This site, on a bacterial polymerase beta nucleotidyltransferase domain-containing protein, mixes acidic side chains with exposed hydrophobic ones. A binder has to cover the greasy surface without leaving nearby carboxylates cut off from both water and polar partners.

Target sequence: MTFGLNTAQTQILQSIFKKHLKTGVVIVYGSRVKDTYTKYSDIDLTLKETHLSLHQVEDLIDNIIESDFPYLCDIQLFENINNPSLLEHIDRMGEVFYRGDHNE

Starting minibinder, 83 residues: NNEDLSLLTDGELDEIIAEAEVLVDYFRSSEFAKYPISERKAILNDVIDDLKLIEEYLNTKQKKRLMHTIKNIIMVRSKLKAQ

Backbone model:
């Protein structure tokens, strides 16, 4: 299990990102990359260089909520993050979950 | 810990979600927009974090309702740079 997700959960979330992302990356940060998450913890995600509009981000989140994915996803646009402590955490501990430049 | 969320009843959990839904209306209001962006971001993040704490105690219907409420707060937070 990666980030506390099983294969089925990972595939659900990545298939949704495949439908919405043509470029950029999804980065996991927060409790799922620290030793602090529980089996009920949400997933903190940031979208970097995806060029999604706010409407497209809302559609993405709605699709996650209506899927069989069991965890809450807290999604931020990386380009909107100005908090220095958060940027430092993402730089040091953030891990790529999905790359939107896959050819398929 | 004297603040045990596992002791909340289904009715109390429903009330927390309903109050959060009312907060979304406030977060979209001109009254909230009077605060500086940094204060608004901090408040939105704090409310999201507090709502996440009850998730594990919710039934399926309550959880989906909460997820939509949190999504609405996320969208308010995402729009702050556009203002």
């Amino acid at each position: 299990m990666t980030f506390g997700l099983n294969t089925a959960q990972t595939q659900i979330l990545q298939s949704i990102f495949k439908k919405h992302l043509k470029t950029g990356v999804v980065i996991v940060y927060g409790s799922r990359v620290k030793d602090t998450y529980t089996k009920y913890s949400d997933i903190d995600l940031t979208l970097k260089e995806t060029h999604l509009s706010l409407h497209q981000v809302e559609d993405l989140i709605d699709n996650i909520i209506e899927s069989d994915f069991p965890y809450l996803c807290d999604i931020q646009l990386f380009e909107n993050i100005n908090n220095p402590s958060l940027l430092e955490h993402i730089d040091r501990m953030g891990e790529v979950f999905y790359r939107g430049d896959h050819n398929e | 810990n004297n603040e045990d969320l596992s002791l909340l009843t289904d009715g109390e959990l429903d009330e927390i979600i309903a109050e959060a839904e009312v907060l979304v209306d406030y977060f979209r209001s001109s009254e909230f927009a009077k605060y500086p962006i940094s204060e608004r971001k901090a408040i939105l993040n704090d409310v999201i974090d507090d709502l996440k704490l009850i998730e594990e105690y919710l039934n399926t219907k309550q959880k989906k309702r909460l997820m939509h409420t949190i999504k609405n707060i996320i969208m308010v937070r995402s729009k702050l740079k556009a203002q």

All structures and binding outcomes here come from computed models of the complex, not from measurements. Each step mutates the template, the best design so far, which at first is the starting minibinder. Its helix 4 makes most of the contacts, with support from helix 3.

## Step 1

What happens to binding when the binder carries K63G + K71R?

Prediction: Binding probably deteriorates. On helix 4, Gly63 loses lysine's hydrogen bond to the backbone of target Pro70. Arg71 keeps the salt bridge to target Asp62 but not to Glu58, and the binder shifts. Either mutation could be responsible, and neither is kept.

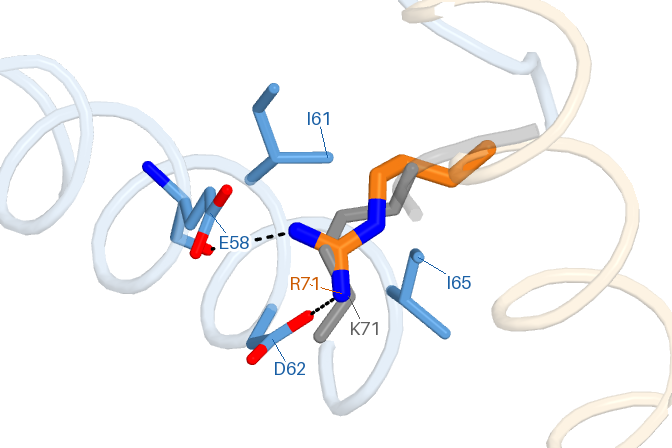
K71R beside target Glu58, Ile61, Asp62 and Ile65, with the old side chain gray, the new one orange and target residues blue. Each close-up shows one of several predicted models, with close polar atoms joined by dashes; the description keeps to bonds found in a majority of the models.

## Step 2

Is I74A + R77K tolerated without loss of affinity?

Prediction: No, modelled affinity falls sharply. On the template's helix 4, Ile74 rests against target Asp74, while Arg77 pairs with that carboxylate and bonds to the backbone of target Ile75. The variant cannot be placed reliably, so disruption of this cluster is only an inference.

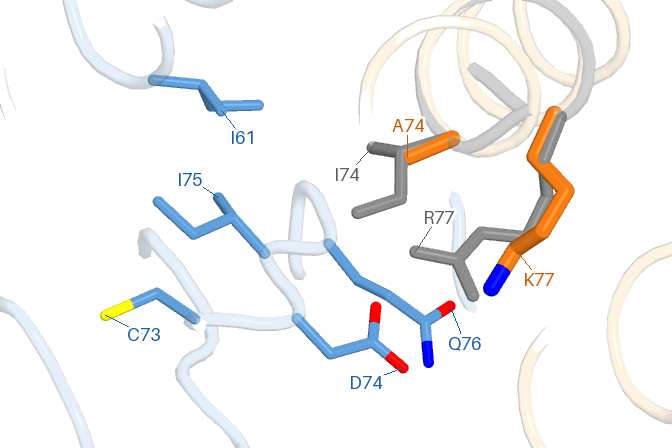
I74A + R77K overlaid on the template's pose, near target Asp74, Ile75 and Gln76.

## Step 3

Suppose I74F + M75A were introduced. What would happen to binding?

Prediction: It would probably weaken greatly. No convincing complex emerges. A phenyl ring may crowd target Asp74, and alanine probably cannot reach target Leu54 and Glu58 as binder Met75 does.

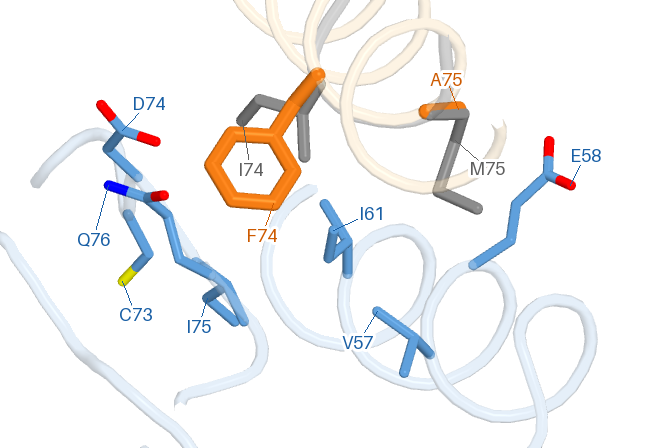
I74F + M75A overlaid on the template's pose, near target Glu58, Ile61 and Asp74.

## Step 4

Does the E56D + R77K + K81M variant hold onto the target as well as before?

Prediction: No, it is expected to hold less well. Asp56, on helix 3, adds a hydrogen bond to target Tyr40. Lys77 still pairs with target Asp74 but loses Ile75 and Gln76, and Met81 trades target Asn80 and Asn82 for Gln76. The lost hydrogen bonds may outweigh those gained.

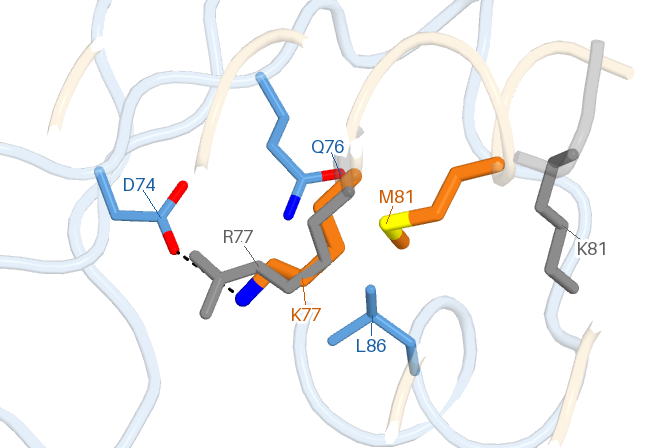
R77K + K81M near target Asp74, Gln76 and Leu86, with the template overlaid on the new pose.

## Step 5

What does K52N + H68R + M75D do to binding?

Prediction: It severely impairs computed binding. The variant has no dependable placement. In the template, Lys52 on helix 3 pairs with target Asp42, Asp44 and Asp74, which neutral asparagine cannot do. Binder Asp75 may also repel target Glu58, while Arg68 replaces a histidine touching target Ile65 and Glu66.

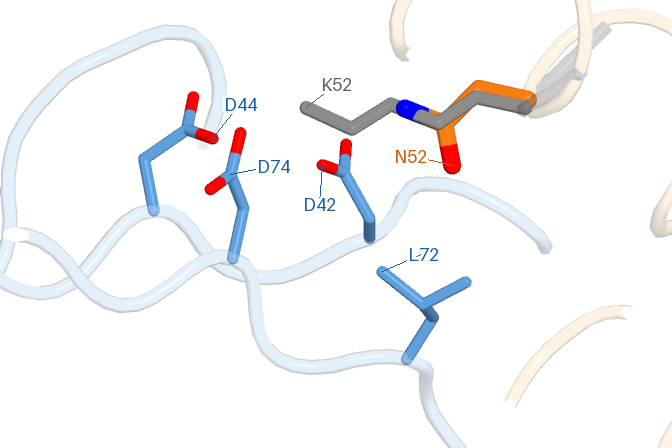
K52N overlaid on the template's pose, near target Asp42, Asp44 and Asp74.

## Step 6

What happens to binding with I74L + R77G?

Prediction: It probably deteriorates badly. The complex is too uncertain to read, but glycine cannot reproduce arginine's salt bridge to target Asp74 and tends to loosen helices. The leucine's share is unknown.

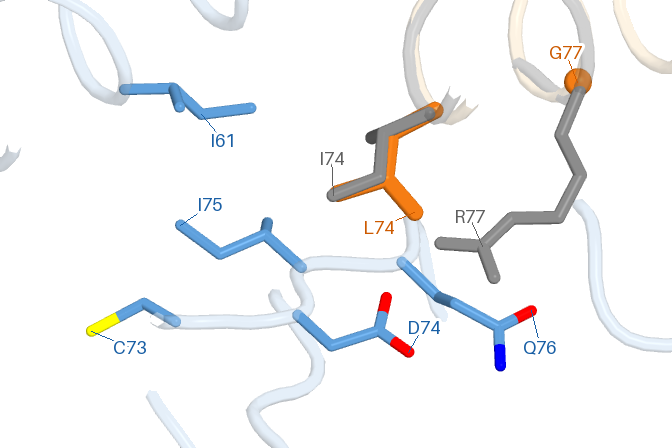
I74L + R77G overlaid on the template's pose, near target Asp74, Ile75 and Gln76.

## Step 7

Is M67Q + K71R tolerated without loss of affinity?

Prediction: No, much of the predicted affinity is lost. Binder Met67 lies against target Ile65 and Leu72, whereas polar Gln67 reaches only Ile65. Arg71 retains lysine's partners, but binder Lys52 lets go of target Asp74. Poorer hydrophobic cover may contribute.

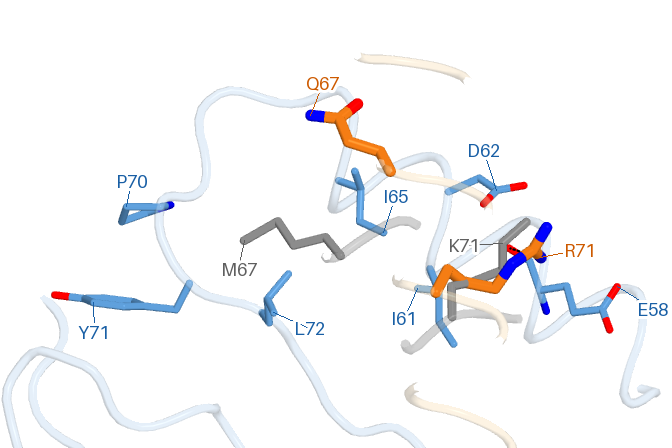
M67Q + K71R beside target Glu58, Asp62, Ile65 and Leu72.

## Step 8

Suppose the binder carried M67W + I70E. How would binding respond?

Prediction: It would likely improve. Trp67 keeps target Ile65 and Leu72 and extends to Pro70 and Tyr71 in the target's loop. Glu70 touches target Leu72, as isoleucine did. The broad indole ring plausibly helps, though it is not tested alone. This variant becomes the template.

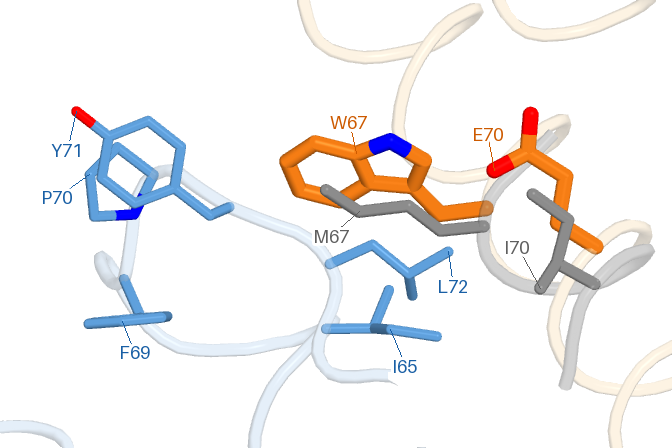
M67W + I70E beside target Ile65, Pro70, Tyr71 and Leu72.

## Step 9

Does the W67L + E70I + N72D variant hold on as well as the template?

Prediction: No, its modelled hold is weaker. The smaller Leu67 gives up target Pro70 and Tyr71, while Ile70 still meets target Leu72. Binder Asp72 brings negative charge near target Glu58, so both lost packing and repulsion may matter.

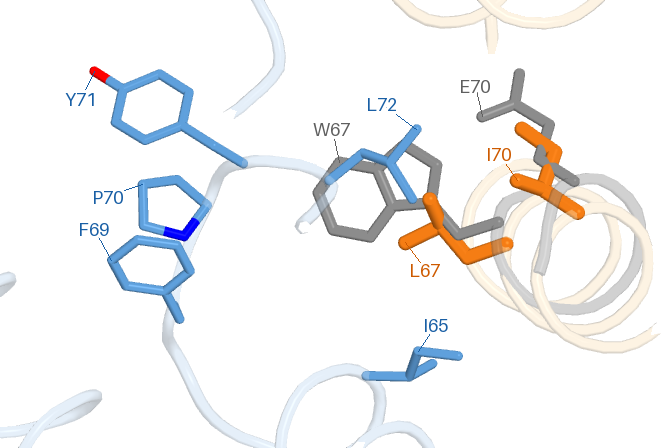
W67L + E70I beside target Ile65, Pro70, Tyr71 and Leu72.

## Step 10

What does H68I + K71R + R77K do to binding?

Prediction: It greatly impairs expected binding. No trustworthy arrangement is found. Isoleucine cannot make the hydrogen bonds that binder His68 offers target Asp62 and Glu66, and the other swaps preserve charge but may distort salt bridges.

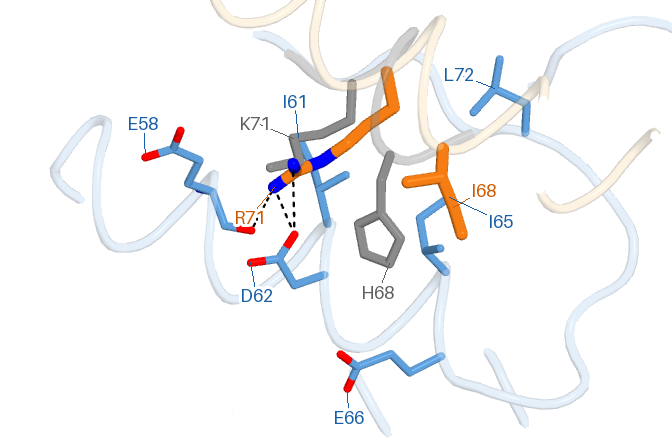
H68I + K71R near target Glu58, Asp62, Ile65 and Glu66.

## Step 11

What happens when the binder carries H68D + E70P + R77K?

Prediction: Binding probably deteriorates steeply. With the binder's placement unresolved, chemistry offers only suggestions: Asp68 would face target Asp62 and Glu66, Pro70 could kink helix 4, and Lys77 may pair differently with target Asp74.

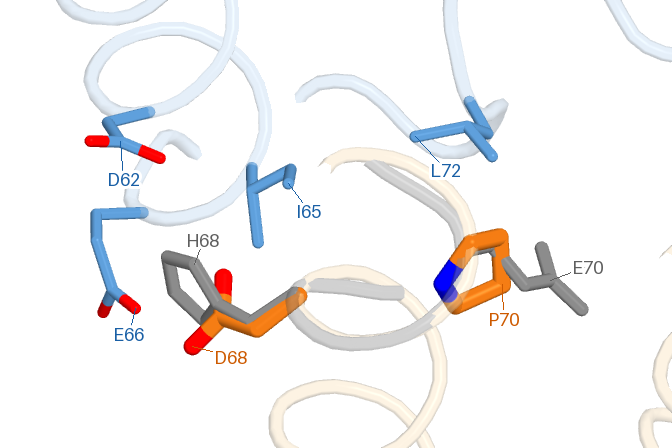
H68D + E70P overlaid on the template's pose, near target Asp62, Glu66 and Leu72.

## Step 12

Is H68D + I74L tolerated without loss of affinity?

Prediction: No, computed affinity drops heavily. Where histidine hydrogen-bonds to target Asp62, binder Asp68 presents a like charge. Leu74 still touches target Asp74, making repulsion the likelier cause, although leucine's different shape may also count.

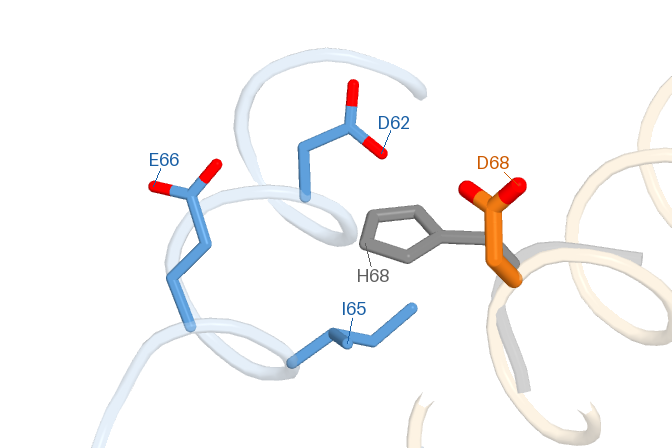
H68D beside target Asp62, Ile65 and Glu66.

## Step 13

Suppose E19D + W67M + E70I were introduced. What would happen to binding?

Prediction: Probably little change at all. Met67 loses target Pro70 and Tyr71, Ile70 keeps target Leu72, and binder Lys52 regains its salt bridge to target Asp74. Asp19, on helix 1, makes no lasting contact. Since this otherwise reverses step 8, the tie is not readily explained and cautions against overrating tryptophan. The template stays.

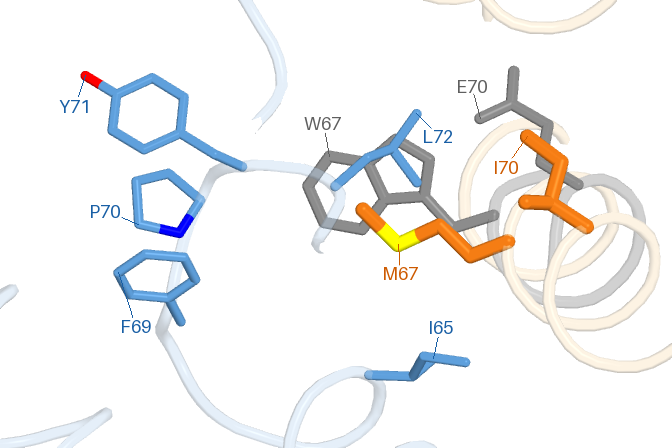
W67M + E70I beside target Ile65, Pro70, Tyr71 and Leu72.

## Step 14

Does the E56R + K64Q variant hold on as well as before?

Prediction: No, it likely holds far less well. In the template, Glu56 leans on target Tyr40, and Lys64 contacts target Ile65 and the Ser67 backbone. Changing their charges may disturb both sites, but there is no reliable complex to confirm it.

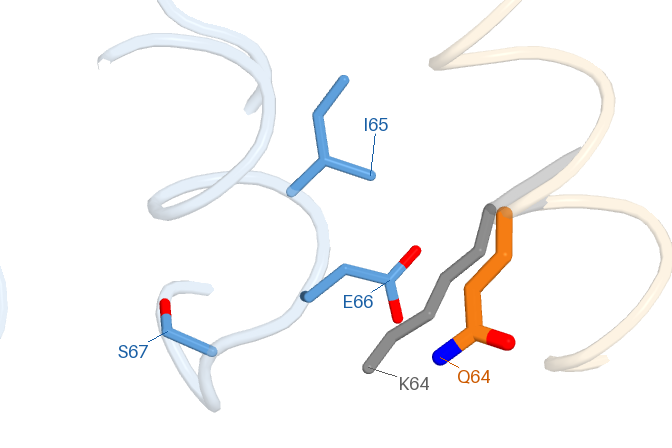
K64Q overlaid on the template's pose, near target Ile65, Glu66 and Ser67.

## Step 15

What does K71R + I74A do to binding?

Prediction: It strongly impairs modelled binding. Arg71 exchanges the salt bridge with target Glu58 for a backbone hydrogen bond, and little Ala74 scarcely reaches target Asp74. Binder Glu56 and Glu70 also lose their packing, suggesting a wider change in fit.

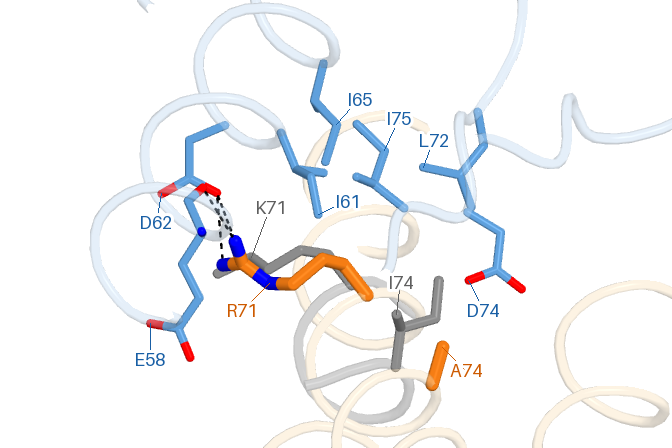
K71R + I74A beside target Glu58, Ile61, Asp62 and Asp74.

## Step 16

What happens to binding with W67A + I74Y + M75W?

Prediction: It probably deteriorates drastically. The variant finds no credible seat. Ala67 would presumably uncover the hydrophobic patch around target Leu72, while two bulky aromatics may not fit near target Asp74 and Glu58.

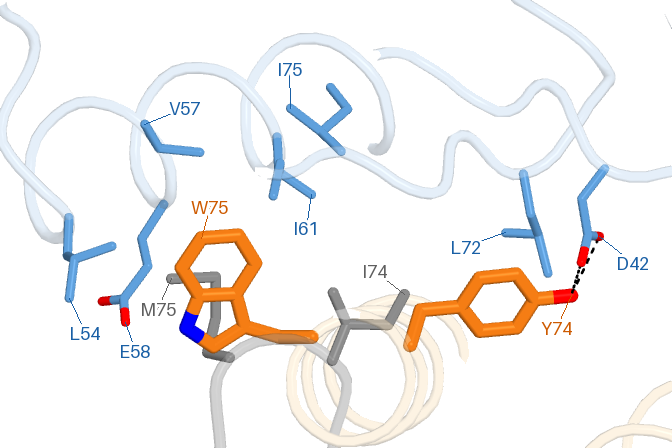
I74Y + M75W near target Leu54, Glu58, Ile61 and Leu72.

## Step 17

Is K41I + N72D + K81R tolerated without loss of affinity?

Prediction: Yes, and predicted affinity even improves. Binder Lys81 hydrogen-bonds to target Gln76, whereas Arg81 bonds through its own backbone to target Asn83. Ile41, on helix 3, and Asp72 make no persistent contact, so the unfavorable approach of step 9 does not recur. The contacts do not single out a cause. All three mutations are kept.

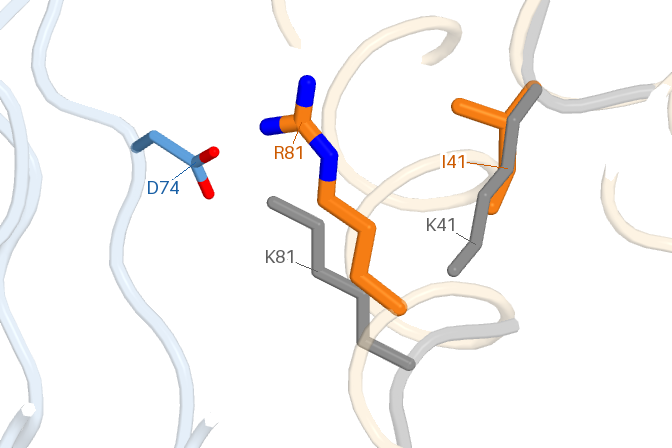
K41I + K81R with target Asp74, the previous template overlaid on the new pose.

## What this target wants

The best design carries K41I + M67W + I70E + N72D + K81R and is predicted to bind far better than the start.

Final sequence: NNEDLSLLTDGELDEIIAEAEVLVDYFRSSEFAKYPISERIAILNDVIDDLKLIEEYLNTKQKKRLWHTEKDIIMVRSKLRAQ

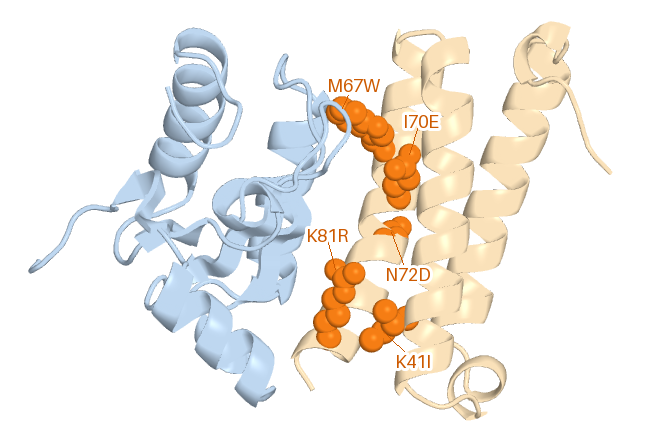
The final complex, with the target pale blue, the binder pale orange and side chains that differ from the start as orange spheres.

The predictions favor a helix 4 that combines hydrophobic cover with partners for the target's acids. Position 67 suits a large nonpolar side chain over target Ile65 and Leu72: tryptophan reaches furthest, though methionine remains competitive. Binder His68 supplies hydrogen bonds to target Asp62 and Glu66. Binder Lys52, Lys64, Lys71 and Arg77 supply positive charge to target Asp42, Glu66, Asp62 and Asp74, respectively. Medium-sized Ile74 and Met75 complete the binder's packing, and the helix end bonds through its backbone to target Asn82 and Asn83.

The predictions disfavor variants with aspartate at 68 or 75, small or polar residues at 67, replacements for Ile74, or glycine or proline in helix 4. Even K71R and R77K appear only in variants predicted to bind worse, suggesting that geometry matters alongside charge. Because mutations always come in groups here, each preference remains an inference.